The target was a membrane protein from Alphaproteobacteria, or possibly one domain of it: MPSSKAAKPTAIQYNWLRRGLTQPGGKLPLFDTNGRQVPAKTVQACIKHGWAEPWFANPLKPDWLVCKLTARGRKMAKDGAE

The starting binder was an antibody Fv, numbered here sequentially along each chain: VH: QVQLQQSRAELARPGASVKMSCKASGYLFDDTTFQWVKQRPGQALEWIGYILYSDGYIKNNQKFKDKATLTADKSSSTAYMQLSSLTSDDSAVYYCARDDDDDEYWGQGTTLTVSS VL: DIVLTQSPAILSVTPGDSVSLSCRASQSVYKYLHWYQQRSHESPRLLITYASTLESGIPSRFSGNGSGTDFTLNINSVETEDFGMYFCQQVLWYPTTFGGGTKLEIK

The predicted pose of the binder on its target:
């Protein structure tokens, strides 16, 4: 699923980012809607684009990173909803 | 095929500014980033920052925020880094690298020597 | 800033030996750690991403493991072209940072 679009998230990235729009603090989910862990590459790409940033470790699973939306990520996720 | 060509070695005096270039050939995706890295002899690589090719979004290492200015010119597929207020600590090899999706390509490096 | 401590600083080996290089992070970087090779007078070359994913074109004698704060790069049966510097990089916390490197040298 290559992204060749100008400064826009891939479908996988967008689906992840938009799930933070209604969450307190912009919290992003650890798992996709199929119950699979969001891939590290997806997380890293969104961090690199400035759409997401790391936030805290899951207290019960310290190897599970929780991220949150940035202001830039919120704008991107809202614009992509159209 | 993508290749990166960095500008020639620079010799500069303290207090001056230099502007280095990193020209990409081949296809550039809009999600391409250009990163800059400093390497002094016998020392770890230092990340300076990156610029997103498509819209010019920049993330800088705070250590270099007032030292390095990153720009890109989409018409020539070239990224630039300007270093200002040079001191001997700025003497190093500077690498640019581009990253699009699964691929990462590095330029050959530009050596900067700052001396009186 | 996240400090990455690599050990040993210098590793002297004979071609055919198998080696392990260590990278330890000052706080968890989860699996967001990459490994690079840099031969003398060359640019860095990406070997391993996300702790354990072998990059395209990299020989299978290279492998990586670990997560959190402790990471290992393994080279099974070192070849003469493998001598040079090896760096780890964490790509989770900004600014991203590199380790000080391990020099792999002959004998």
């Amino acid at each position: 699923m290559p992204s060749s679009k100008a400064a826009k998230p891939t479908a996988i990235q967008y689906n992840w980012l938009r799930r933070g729009l209604t969450q307190p603090g912009g919290k992003l989910p650890l798992f996709d809607t199929n119950g699979r862990q969001v891939p590290a590459k997806t997380v890293q790409a969104c961090i690199k684009h400035g759409w997401a940033e790391p936030w805290f470790a899951n207290p019960l699973k310290p190897d599970w990173l929780v991220c949150k939306l940035t202001a830039r990520g919120r704008k991107m996720a809202k614009d992509g909803a159209e | 095929q993508v290749q990166l060509q960095q500008s020639r070695a620079e010799l500069a005096r303290p207090g001056a500014s230099v502007k280095m270039s990193c020209k990409a050939s081949g296809y550039l995706f809009d999600d391409t980033t250009f990163q800059w890295v400093k390497q002094r002899p016998g020392q770890a690589l230092e990340w300076i920052g990156y610029i997103l090719y498509s819209d010019g979004y920049i993330k800088n290492n705070q250590k270099f925020k007032d030292k390095a200015t990153l720009t890109a010119d989409k018409s020539s597929s070239t990224a630039y880094m300007q270093l200002s207020s040079l001191t001997s600590d700025d003497s190093a090899v500077y690498y640019c690298a581009r990253d699009d999706d699964d691929d990462e390509y590095w330029g050959q490096g530009t050596t900067l020597t700052v001396s009186s | 800033d996240i400090v990455l401590t690599q050990s040993p600083a210098i590793l002297s080996v004979t071609p055919g030996d198998s080696v392990s290089l260590s990278c330890r992070a000052s706080q968890s970087v989860y699996k967001y750690l990459h490994w690079y090779q840099q031969r003398s007078h060359e640019s860095p070359r990406l070997l391993i991403t996300y702790a354990s994913t072998l990059e395209s074109g990299i020989p299978s004698r290279f492998s990586g493991n670990g997560s959190g704060t402790d990471f290992t790069l393994n080279i099974n049966s070192v070849e003469t072209e493998d001598f040079g510097m090896y760096f780890c990089q964490q790509v989770l916390w900004y600014p991203t940072t590199f380790g000080g490197g391990t020099k792999l040298e002959i004998k």

The site centred on the target helix running from A40 to H49. The heavy chain met K41, K48 and H49 there, along with the K5–A7 loop and R72. The light chain covered A40, Q44 and I47 and an adjoining patch of strand and loop formed by P54, A57, D63, W64 and L65. All structures and outcomes below came from computational prediction, and none was measured in an experiment.

## Light-chain L92→Y

In CDR-L3, L92 rested against target P54 and L65. With tyrosine in its place, predicted binding was far weaker, and the replacement was discarded. No reliable pose emerged, so the cause could only be inferred: a rigid aromatic ring with a polar tip may not fit the hydrophobic space that leucine occupied.

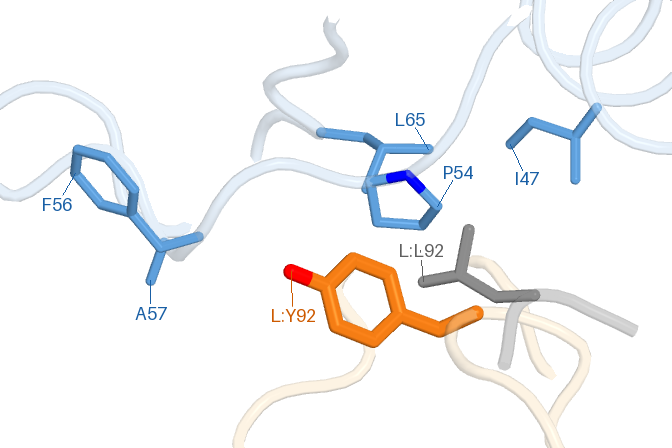
Light-chain L92→Y near target P54 and L65, with the old side chain in gray, the new one in orange and target residues in blue. The close-ups each come from a single predicted structure, whose polar contacts are dashed; a bond that most other predictions lack is treated as absent in the text.

## Light-chain W93→Y

The neighbouring W93 lay against target P54. The tyrosine mutant was predicted to bind better and became the parent. Y93 kept the proline contact, and light-chain Y94 gained one with target K48. Aromatic rings stack well on proline, and the smaller ring may have let the loop settle more favorably.

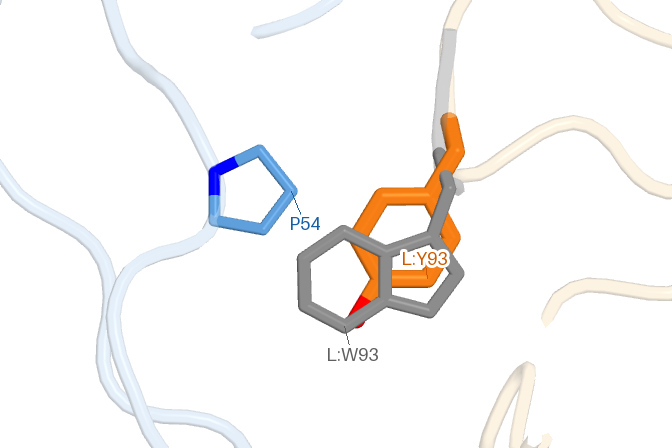
Light-chain W93→Y beside target P54.

## Heavy-chain S54→E

S54, in CDR-H2, touched target A7 and hydrogen-bonded to its backbone. Glutamate left the modelled interface essentially unchanged and was not retained. E54 formed a salt bridge with target K5 but gave up the contacts with A7, apparently an even trade.

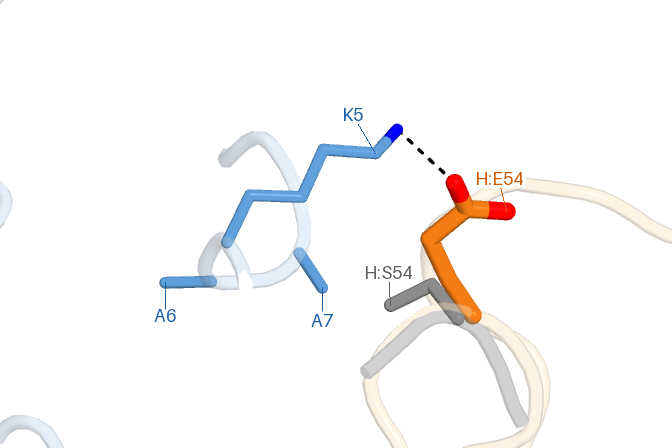
Heavy-chain S54→E against target K5, A6 and A7.

## Heavy-chain D101→W

In the parent, D101 of CDR-H3 formed a salt bridge with target K48. Tryptophan made a far poorer predicted binder and was rejected. W101 reached target T10, Q13, A45 and H49 and made a backbone hydrogen bond to K41, while heavy-chain Y27 met target P2. However, K48 lost both the salt bridge and its contact with light-chain Y94. The extra packing probably could not make up for removing a charge partner from this lysine.

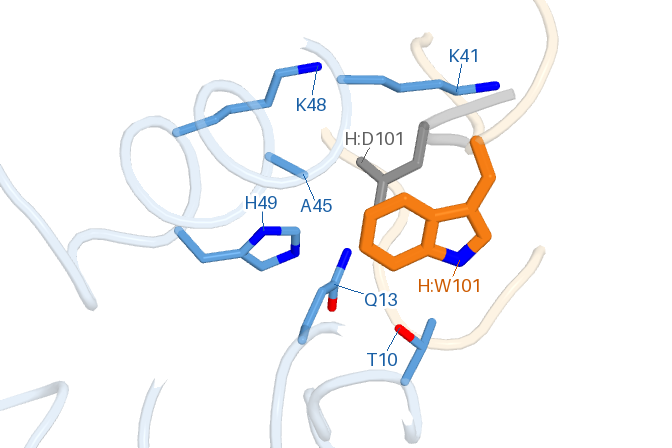
Heavy-chain D101→W among target T10, Q13, K41, A45, K48 and H49.

## Heavy-chain S54→A + D99→Y + D101→L

This mutant altered the serine bonded to target A7 and both CDR-H3 aspartates paired with target K48. Predicted binding was again much weaker, and the parent stood. The complex could not be modelled with confidence. Loss of the negative charge around K48 was a plausible cause, consistent with D101→W, although the replacements were not separated here.

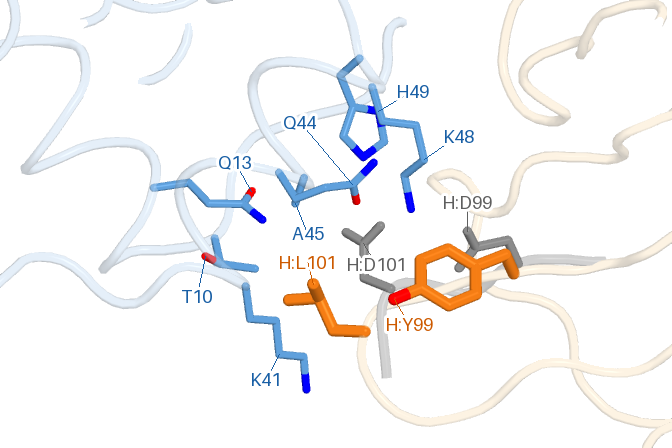
Heavy-chain D99→Y + D101→L laid onto the parent's pose, near target Q44, A45, K48 and H49.

## Light-chain T96→Y

T96, in CDR-L3, had no stable contact with the target. With tyrosine there the modelled interface improved, and this mutant became the parent. Y96 hydrogen-bonded to target Q44, while light-chain Y94 exchanged its contact with K48 for a hydrogen bond to the I47 backbone. The longer side chain seems to have carried a hydroxyl across a gap that threonine could not span.

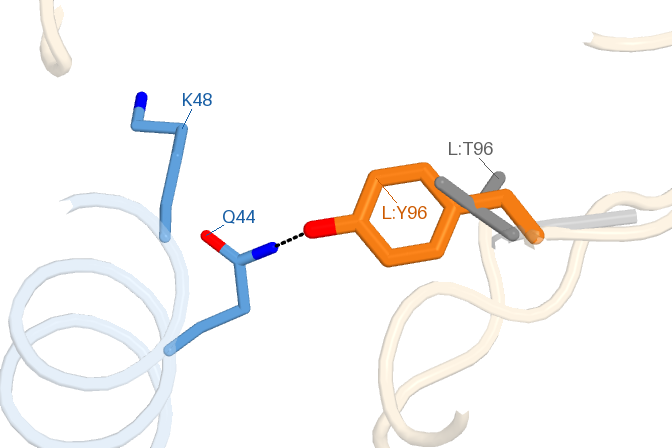
Light-chain T96→Y with target Q44 and K48.

## Heavy-chain Y57→Q + light-chain Y93→F + light-chain Y96→N

Heavy-chain Y57 lay on target H49, G50 and R72, while light-chain Y93 touched P54 and Y96 bonded to Q44. The combined mutant was predicted to bind worse and was set aside.

Q57 hydrogen-bonded to R72 and the H49 backbone, F93 stayed on P54, and light-chain Y50 and S67 gained bonds to Q44 and D63, respectively. N96, however, made no lasting contact. Also lost were the salt bridge from heavy-chain D102 to K41, the contact of heavy-chain T33 with K48, and the bond from light-chain Y94 to I47. Shortening residue 96 may have undone the previous gain, but no single replacement could be blamed.

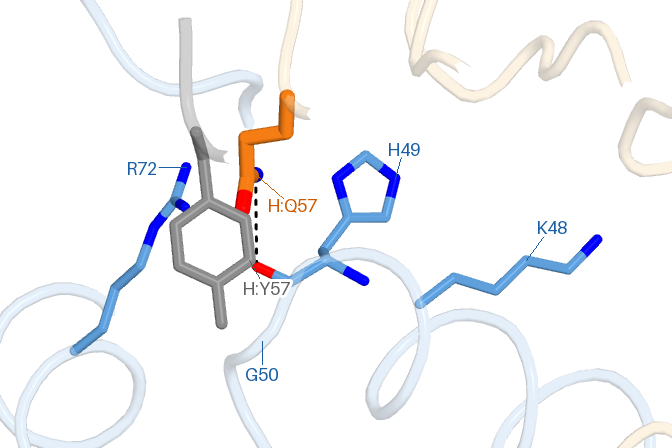
Heavy-chain Y57→Q beside target H49, G50 and R72.

## Heavy-chain D31→N + Y50→R + Y57→R

D31, in CDR-H1, only grazed target A7 and H49. In CDR-H2, Y50 leaned on target K48 and bonded to its backbone, and Y57 covered H49, G50 and R72. This mutant was a better predicted binder, and all three replacements were carried forward.

N31 remained peripheral, R50 preserved the bond to the K48 backbone, and R57 bonded to the H49 backbone while lying against R72 despite their like charges. Heavy-chain D101 gained contacts with A45 and H49, and heavy-chain D30 with A7. In exchange, heavy-chain L52 left H49, heavy-chain D55 lost its salt bridge to R72, and light-chain Y94 lost its bond to I47. Arginine suits the exposed carbonyls at the end of a helix, which may explain the gain, but the credit belonged to the set as a whole.

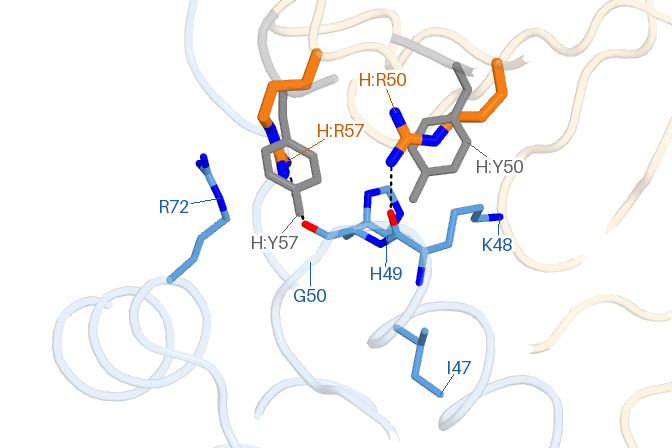
Heavy-chain Y50→R + Y57→R near target K48, H49, G50 and R72.

## Light-chain L92→M

L92 still sat on target P54 and L65. The modelled interface deteriorated with methionine, so leucine stayed. M92 touched the same residues, but light-chain Y32 lost its contact with L65. Together with the tyrosine result, this suggested that the position needed leucine's compact, branched shape as well as its hydrophobicity.

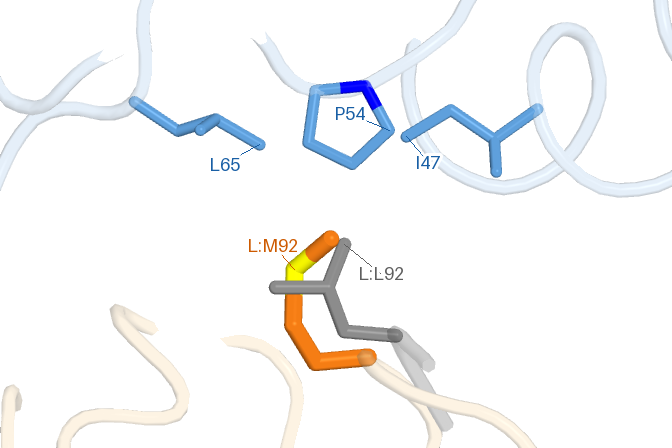
Light-chain L92→M against target I47, P54 and L65.

## Heavy-chain T33→D

T33, in CDR-H1, packed against target K48. Aspartate made no appreciable difference to predicted binding and was not adopted. D33 touched the lysine without forming a salt bridge; heavy-chain N31 gained a backbone hydrogen bond to K48, and light-chain V91 lost its packing on Q44. With heavy-chain D99 and D101 already serving K48, another acid may have had little to add.

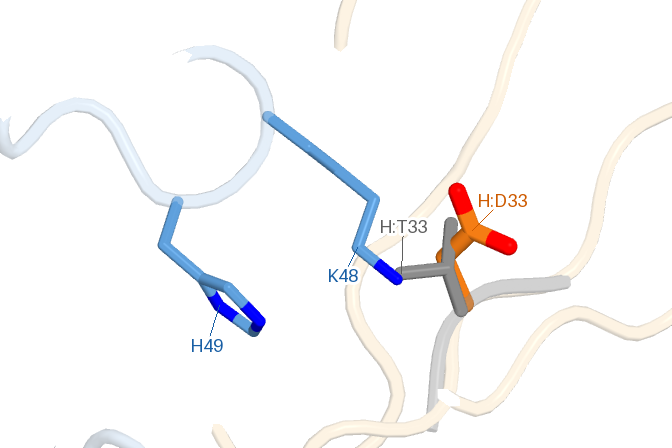
Heavy-chain T33→D beside target K48 and H49.

## Light-chain E55→Q

E55, in CDR-L2, made no consistent contact with the target. The glutamine mutant was predicted to bind about as well as the parent, which was kept. Although light-chain Y50 gained a hydrogen bond to target Q44, Q55 itself stayed clear of the interface, probably too distant for the loss of charge to matter.

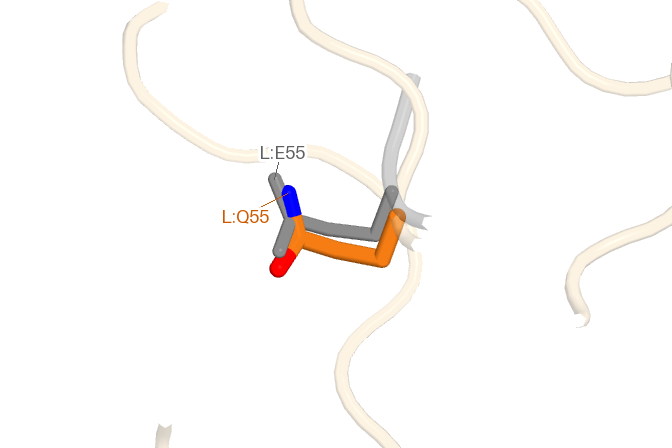
Light-chain E55→Q, with no target residue near enough to be drawn.

## Light-chain Y50→D

Y50 of CDR-L2 spread across target A40, K41 and Q44. Predicted binding was weaker with aspartate, and the replacement was dropped. D50 touched only A40 and did not pair with K41, which also lost its salt bridge to heavy-chain D102. The ring had probably both covered the helix and held the lysine in position.

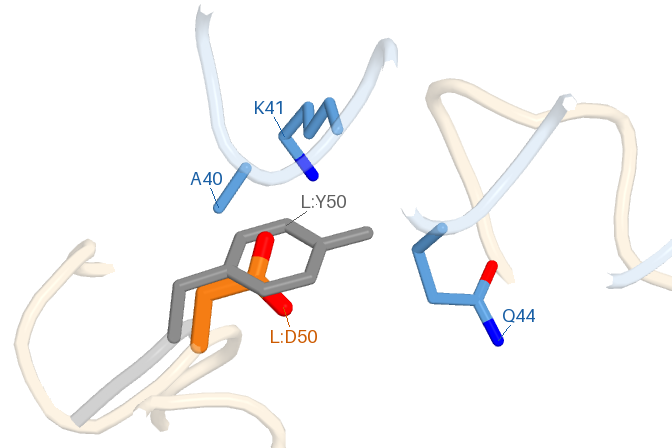
Light-chain Y50→D against target A40, K41 and Q44.

## Heavy-chain S54→T

In the current parent, S54 bonded to the backbone of target K5 and A7 and touched A6. Threonine gave a comparable predicted binder and was not taken up. Its hydroxyl preserved the hydrogen bonds, and the loss of packing on A6, and of heavy-chain D30 on A7, appeared to cost little.

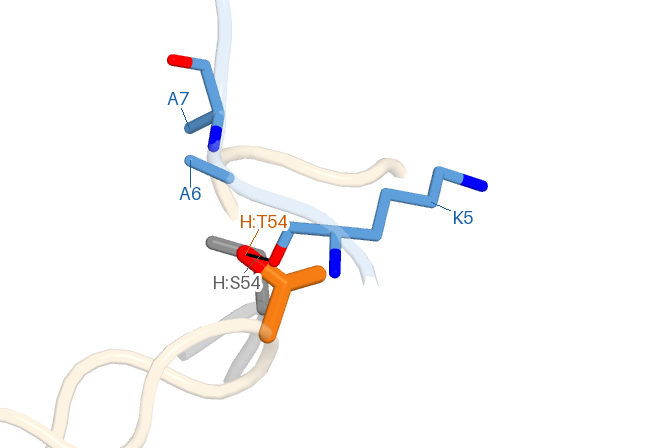
Heavy-chain S54→T along target K5, A6 and A7.

## Heavy-chain S54→A

Alanine removed the hydroxyl through which S54 bonded to target K5 and A7. The modelled interface held steady, and serine remained. A54 simply rested against A6 and A7. Since glutamate, threonine and alanine were all tolerated, these bonds to a presumably flexible terminal loop seemed dispensable. The result also pointed to D99→Y and D101→L as the likelier liabilities in the earlier combination, although the parent had since changed.

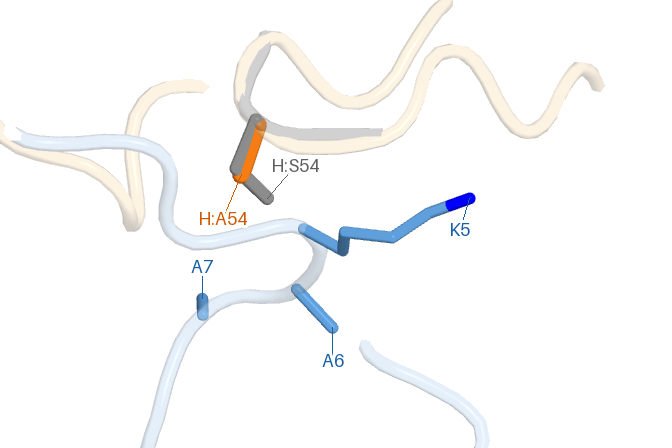
Heavy-chain S54→A along target K5, A6 and A7.

## Light-chain Y30→L

Y30, in CDR-L1, lay across target A57, D63, W64 and L65. The leucine mutant was predicted to bind far worse and was rejected. L30 touched P62 instead of A57 and kept the other contacts, but light-chain Y32 lost L65, and light-chain L92 lost both P54 and L65. The broad ring therefore seemed to support the whole hydrophobic cluster.

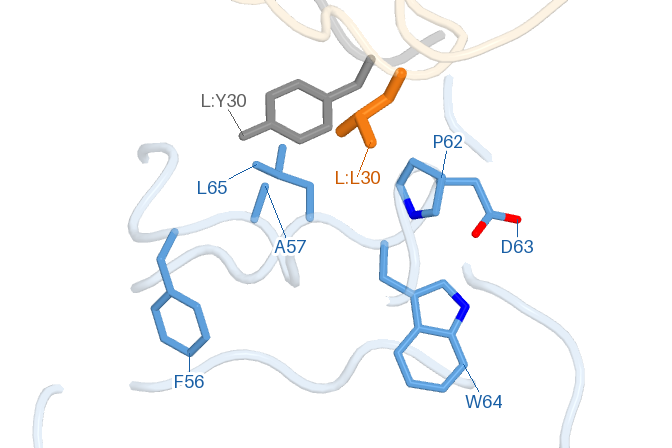
Light-chain Y30→L near target A57, P62, D63, W64 and L65.

## The resulting design and the target's preferences

The best design combined heavy-chain D31→N + Y50→R + Y57→R with light-chain W93→Y + T96→Y. It was a far better predicted binder than the starting Fv, and its interface was modelled with confidence.

Its sequence was: VH: QVQLQQSRAELARPGASVKMSCKASGYLFDNTTFQWVKQRPGQALEWIGRILYSDGRIKNNQKFKDKATLTADKSSSTAYMQLSSLTSDDSAVYYCARDDDDDEYWGQGTTLTVSS VL: DIVLTQSPAILSVTPGDSVSLSCRASQSVYKYLHWYQQRSHESPRLLITYASTLESGIPSRFSGNGSGTDFTLNINSVETEDFGMYFCQQVLYYPYTFGGGTKLEIK

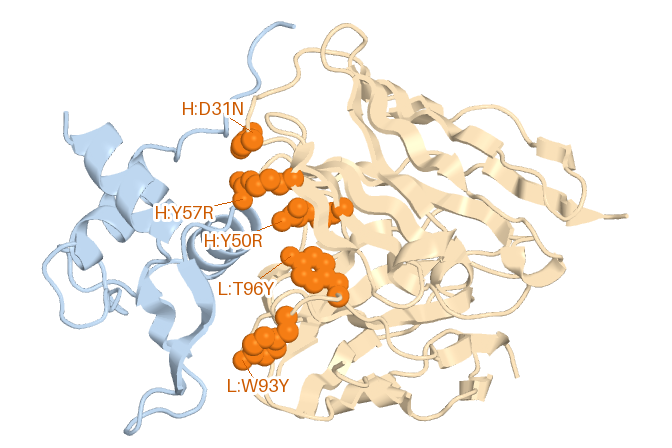
The whole complex, with the target in pale blue, the binder in pale orange and side chains that differ from the start as orange spheres.

On the light chain, the predictions favored a closely fitted, largely aromatic surface: Y30 and L92, alongside Y32, around target L65; Y93 on P54; Y50 across A40, K41 and Q44; and Y96 reaching Q44 with its hydroxyl. On the heavy chain, they favored an acidic CDR-H3, with D99 and D101 at target K48 and D102 at K41. Heavy-chain R50 and R57 bonded to the backbone at the end of the helix, though they were favored only as a set with N31.

Heavy-chain positions 33 and 54 and light-chain position 55 tolerated the replacements tried, with no predicted gain. The changes to avoid were exchanging the acids at target K48 for hydrophobic bulk, replacing light-chain Y30 or Y50 with smaller non-aromatic residues, and altering the shape of light-chain L92.